Client: My target is a bacterial DUF3768 domain-containing protein: MSTSPTLAQINDAFRARIGVPTFGDAIPGRFVFTQSIQALSPEAQIELWVLVRDFDDFSEDNDPYGEHDFGAIEHPEAGTVFWKIDYYDPTLSIGSEDPLDLSKTCRVLTVLLAEEW

The starting design is an 84-residue minibinder: SIVWRIIVRYGDDVELYSDLTEEEAQELLNKIYNEDDPYMFLVYPDDDDPDADGDVYYVITPYPDYETGKYKLPESDDYLLIKN

Backbone model:
Amino acid sequence: MSTSPTLAQINDAFRARIGVPTFGDAIPGRFVFTQSIQALSPEAQIELWVLVRDFDDFSEDNDPYGEHDFGAIEHPEAGTVFWKIDYYDPTLSIGSEDPLDLSKTCRVLTVLLAEEW
Amino acid sequence: SIVWRIIVRYGDDVELYSDLTEEEAQELLNKIYNEDDPYMFLVYPDDDDPDADGDVYYVITPYPDYETGKYKLPESDDYLLIKN
């Protein structure tokens, strides 16, 4: 019997699909750069996506609930960059009723400069 | 009219393609799909509109089309600009 995925597993799977085409079983959501991130060089933008996709530096200090929904990245051009996942209803109007229920949730992963937080 | 920007990484090299028409963007995506070494790429629409009402732009991931075996540009209705 399969077990239901944890929130961390869903969020990790969502990040793994950055820049990778998917079929049929995609986790609903959007990947968003702020305008400040889009102003970075093409190289920096690609490097940030790779760093977000591959992020695994979770600890009790920075991820106390084990959700894998936030991280901080240091980049030579950008400085300190944050990424975060927010859970919305499918119309992006209000917060999701149940982030574990993919039919009721649209994820938004945002990459932003720390000073934009 | 909408113009497209595509940033593509090939190994250690990063290339920027800007001011692409929809047809040019689609042709580039078709070439990327047919290469044996695809890497992460970023696709997003017109970011030169001074009247755009938003501080945040989507990074658009191309959709595969099962029937053709090629990437398709996402429809704008599927990606909303999020204003903060």

How does it sit?

Consultant: All structures and changes in binding here come from computation, not measurement. The binder's Ile7, Met40 and Leu42 cover a target helix bearing Ile46 and Trp49. Binder Val59 pairs its backbone with target Phe31, while binder Pro64 and Tyr66 meet a target loop at Phe23.

Client: How does I7L with V59I and Y66E look for binding?

Consultant: Poor; predicted binding deteriorates. In the parent, Ile7 touches target Pro42, Gln45 and Ile46, Val59 nestles among the target's aromatic rings, and Tyr66 meets target Phe23. The variant cannot be placed reliably, so its contacts offer no explanation.

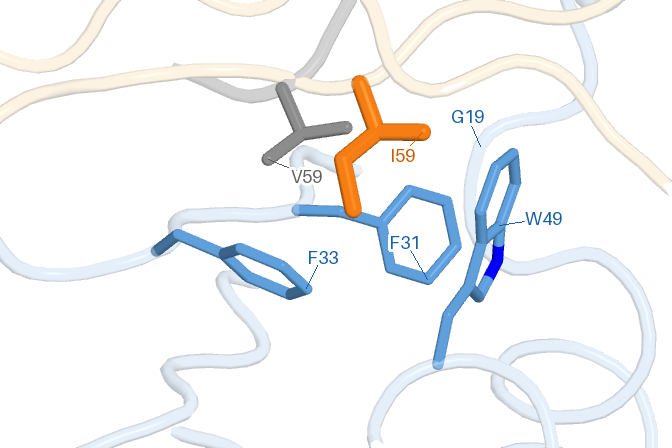
V59I beside target Phe31, Phe33 and Trp49, with the old side chain gray, the new one orange and target residues blue. Throughout, dashed lines are the polar contacts of just the one model drawn; only those that persist from model to model count as bonds in the text.

Client: Are F41N, L42F and V59K together likely to hurt the interaction?

Consultant: Yes, they are predicted to hurt it badly. Binder Phe41 only grazes the target, but Leu42 and Val59 both lie against target Phe33 and Trp49. Extra bulk or charge may suit that hydrophobic patch poorly, though the variant's position is uncertain.

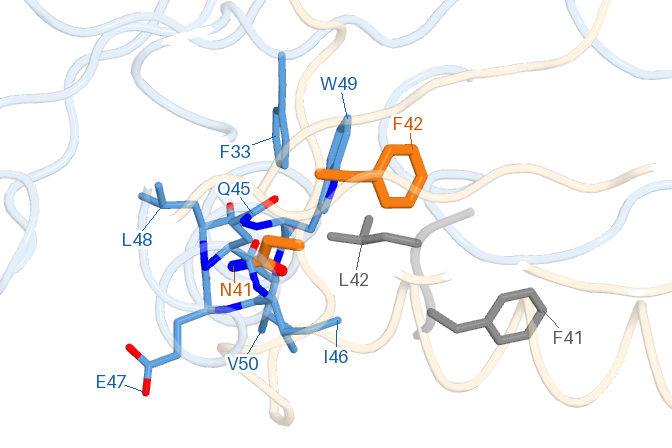
L42F and F41N overlaid on the parent's pose, near target Phe33, Ile46 and Trp49.

Client: Does combining L16V, Y39D and Y58E strengthen, weaken or preserve binding?

Consultant: It strengthens it greatly, by this prediction, and the variant becomes the parent. Binder Val16 still touches target Pro42, and Asp39 makes a backbone hydrogen bond with target Arg53, where tyrosine had no steady contact. Glu58 keeps its predecessor's contact with target Arg30, adds a salt bridge to it and reaches target Val32. Charge pairing plausibly helps, but no substitution is isolated.

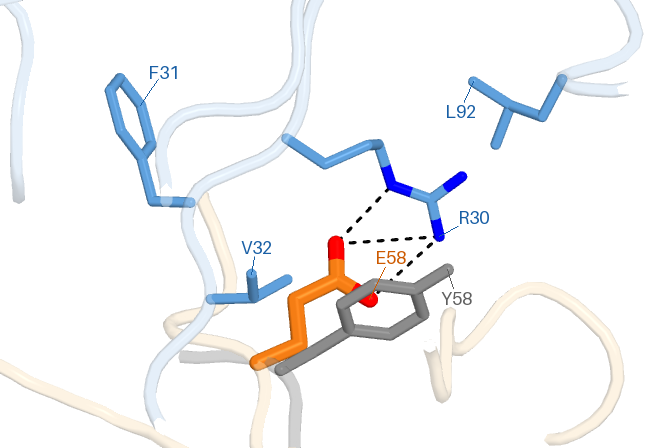
Y58E beside target Arg30 and Val32.

Client: Is it true that Y57E, E58W and L80F would leave binding unaffected?

Consultant: No, predicted binding drops. Binder Tyr57 pairs with the backbone of target Phe33 and Glu58 bridges to target Arg30, whereas their replacements only skim that strand. Phe80 keeps leucine's contact with target Leu92 but not Arg30. A looser hold on the strand is a likely cause.

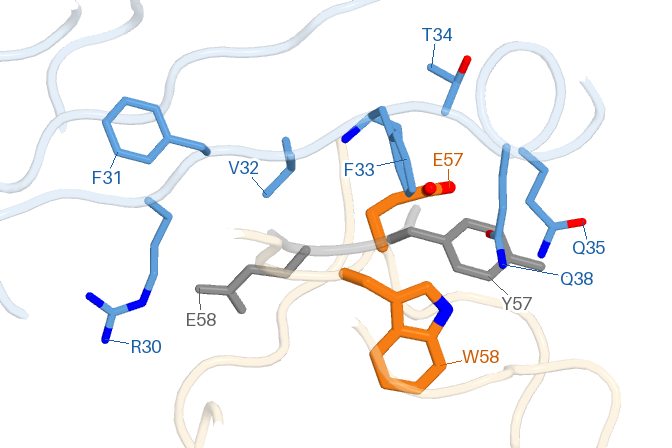
Y57E and E58W along target Arg30 to Gln35.

Client: Where does I7V with D78Q and N84Y belong: stronger binder, weaker binder or no change?

Consultant: Weaker binder, as modelled. The shorter Val7 keeps target Ile46 but loses Pro42 and Gln45, which may account for the decline. Binder Gln78 retains the backbone hydrogen bond with target Arg30, and position 84 has little contact either way.

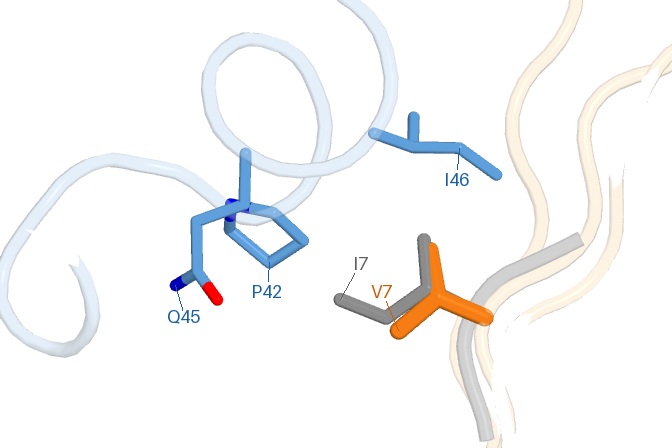
I7V facing target Pro42, Gln45 and Ile46.

Client: How does L42A look on its own?

Consultant: Very poor; computed binding falls sharply. The parent's leucine rests on target Ile46 and Trp49, while alanine scarcely reaches Ile46. That probably leaves a hollow in the hydrophobic center of the interface.

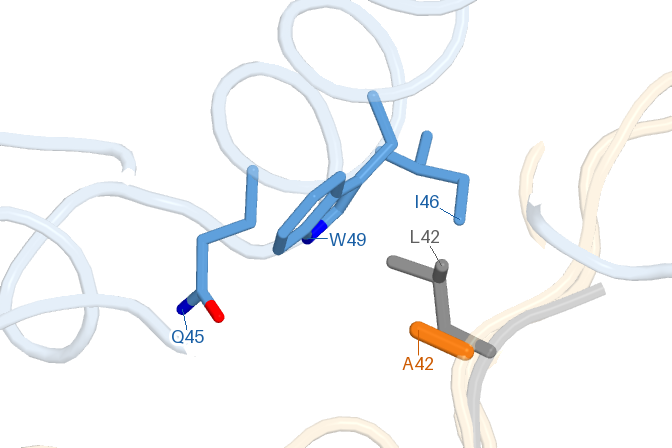
L42A facing target Gln45, Ile46 and Trp49.

Client: Is D46G likely to hurt?

Consultant: Yes, weaker binding is expected. Binder Asp46 only brushes target Gln38, but with glycine there, binder Tyr44 loses its packing against Gln38 and Asp78 its bond to target Arg30. Glycine's flexibility may unsettle the binder strand.

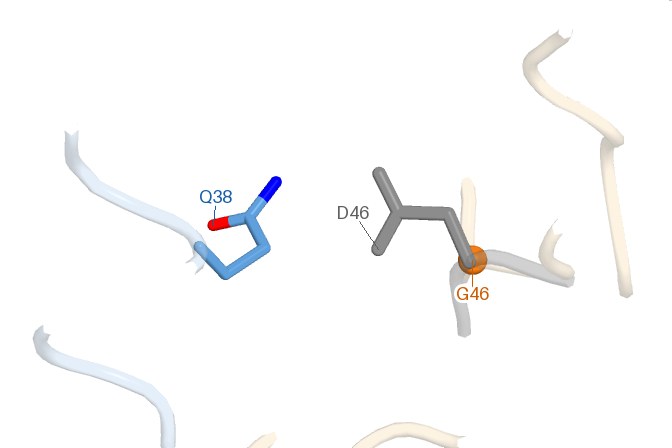
D46G near target Gln38.

Client: What is your best estimate for F41Y with D55V and Y79Q?

Consultant: It weakens binding greatly, by this estimate. Binder Asp55 shares a backbone hydrogen bond with target Gln35 that Val55 lacks, while binder positions 41 and 79 make little contact before or after. Valine may reshape the loop, though any of the three could contribute.

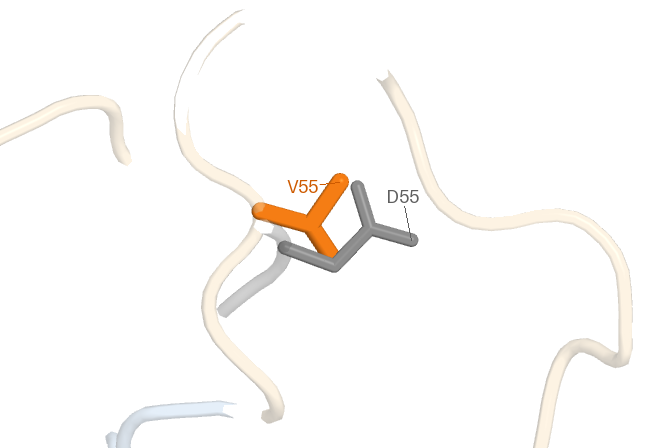
D55V, with no target residue close enough to draw.

Client: Would M40Y, D46E and D78P leave binding unaffected?

Consultant: No, it is predicted to drop. Tyr40 hydrogen-bonds to the backbone of target Ile18 but gives up methionine's contact with Trp49. Glu46 gains a hydrogen bond to target Gln38, and Pro78 loses the one to target Arg30. The new bonds apparently do not repay the losses.

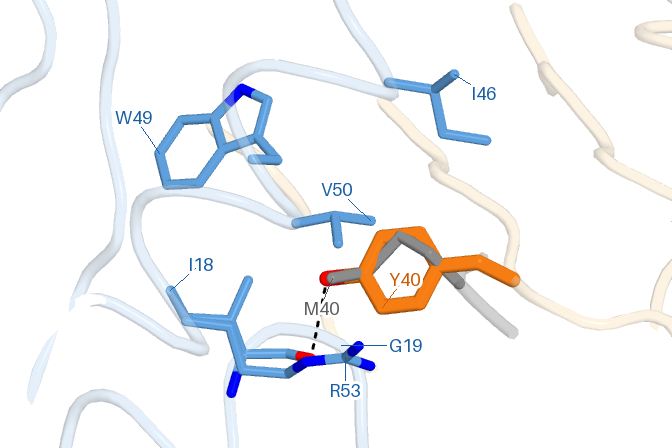
M40Y among target Ile18, Ile46, Trp49, Val50 and Arg53.

Client: Sort V56Y: stronger, weaker or no change.

Consultant: Weaker, in the prediction. Valine touches target Val32, and tyrosine extends to Thr34 and Thr110 as well. The added contacts do not explain the decline.

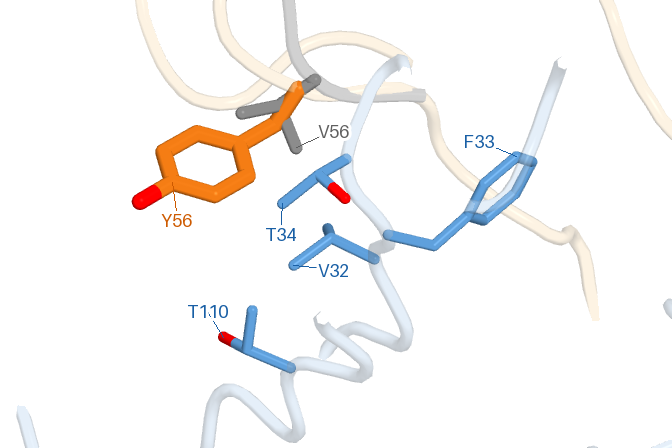
V56Y near target Val32, Thr34 and Thr110.

Client: How do L42Y, P62V and L80W look together?

Consultant: Very poor; modelled binding deteriorates steeply. Tyr42 keeps leucine's partners and adds a hydrogen bond to target Gln45. However, Val62 loses proline's backbone bond with target Thr22, and Trp80 largely leaves target Arg30 and Leu92. The cost may be shared.

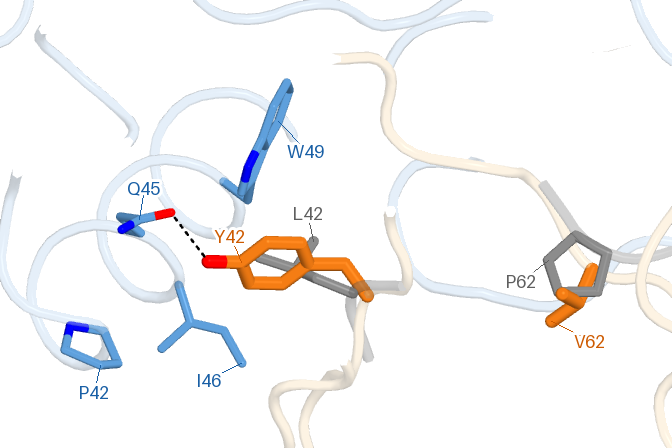
The L42Y and P62V variant around target Gln45, Ile46 and Trp49.

Client: Is L42F alone likely to hurt the interaction?

Consultant: Yes, the predicted harm is large. Phenylalanine keeps target Ile46 and Trp49 and adds Ile18 and Gly19. Yet binder Ile7, Tyr33 and Asp39 lose contacts, and binder Arg9 comes near the like-charged target Arg53. The ring seems too bulky to let its neighbors seat properly.

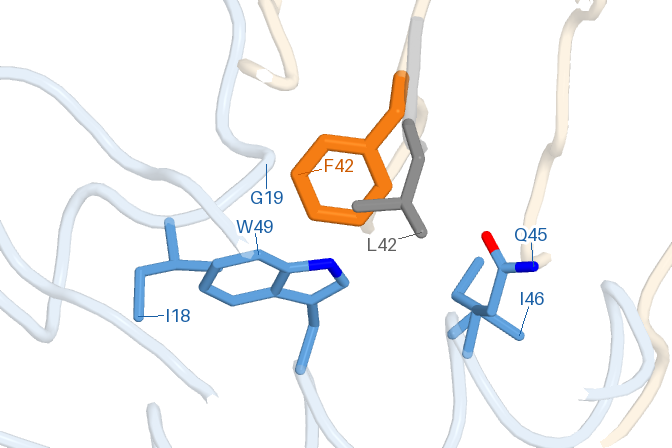
L42F among target Ile18, Gly19, Ile46 and Trp49.

Client: Does G54Y strengthen, weaken or preserve binding?

Consultant: It strengthens it greatly, as computed, and is carried forward. Glycine has no steady contact and tyrosine merely grazes target Gln35, so direct packing explains little. Binder Asp46 gains a hydrogen bond to target Gln38; perhaps replacing glycine steadies the loop.

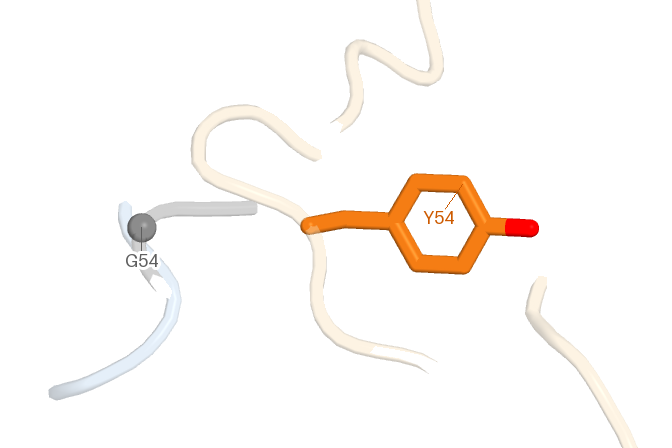
G54Y with the earlier binder overlaid on the new pose, and no target residue close enough to draw.

Client: Is it true that R9L, D46Y and P64Y would make no difference?

Consultant: No, predicted binding rises, making this the parent. Leu9 keeps arginine's contact with target Ile46 without the charge, which may suit that nonpolar surface. Tyr64 still meets target Phe23 and forms a backbone hydrogen bond with Thr22; unlike proline, it has an amide hydrogen to offer. Tyr46 loses the bond to target Gln38. Their separate effects are unknown.

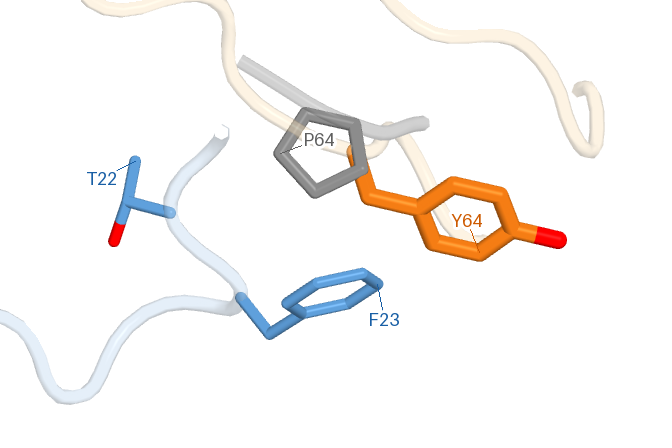
P64Y beside target Thr22 and Phe23.

Client: Which bin takes D39Y: stronger, weaker or no change?

Consultant: Essentially no predicted change, so the parent keeps Asp39. Tyrosine retains the backbone bond with target Arg53, adding packing against target Val50 and Arg53 and hydrogen bonds to Arg53 and Asp54, to no clear benefit. This reversal suggests the earlier gain owes more to L16V or Y58E.

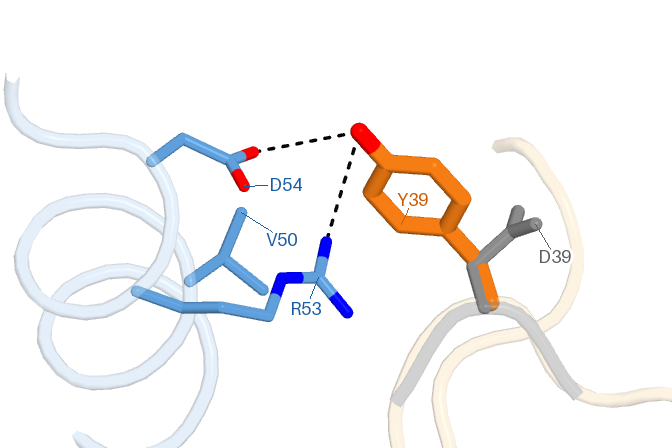
D39Y beside target Val50, Arg53 and Asp54.

Client: How does V56K with V59F and Y64V look?

Consultant: Very poor; expected binding falls a long way. Binder Lys56 and Val64 keep their predecessors' contacts. Phe59 still pairs with target Phe31 but loses Trp49, as does binder Met40, and binder Tyr44 loses its hydrogen bond to target Gln45. The larger ring may disrupt that cluster, though it is not tested alone.

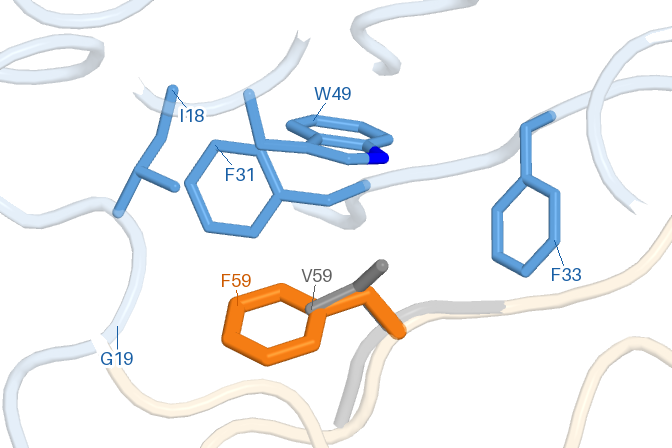
V59F among target Phe31, Phe33 and Trp49.

Client: Which design ranks best overall?

Consultant: The one carrying R9L, L16V, Y39D, D46Y, G54Y, Y58E and P64Y. It has a confidently modelled interface and is predicted to bind far better than the start: SIVWRIIVLYGDDVEVYSDLTEEEAQELLNKIYNEDDPDMFLVYPYDDDPDADYDVYEVITPYYDYETGKYKLPESDDYLLIKN

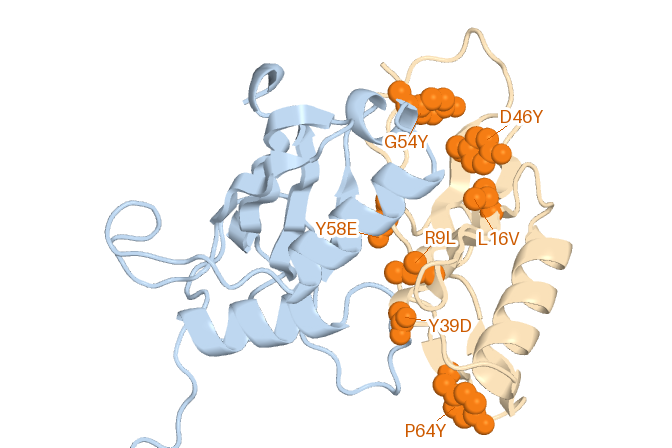
The final complex, with the target pale blue, the binder pale orange and side chains that differ from the start as orange spheres.

Client: What does this target want from a binder?

Consultant: The predictions favor medium-sized hydrophobic side chains around target Ile46 and Trp49. Binder Leu42 is the clearest case, since both shrinking and enlarging it fare badly. Ile7, Met40 and Val59 also look worth keeping, though that evidence comes from combined substitutions.

Around this center, they favor backbone pairing from binder Tyr57 and Val59 to the target strand, and from Pro62 and Tyr64 to target Thr22. They also favor tyrosine over glycine at binder position 54, and probably an acidic residue at 58, facing target Arg30. They argue against glycine at binder position 46, tyrosine at 56 and aromatic rings at 42, and less certainly against extra bulk or charge at 59, even where a larger side chain touches more of the target.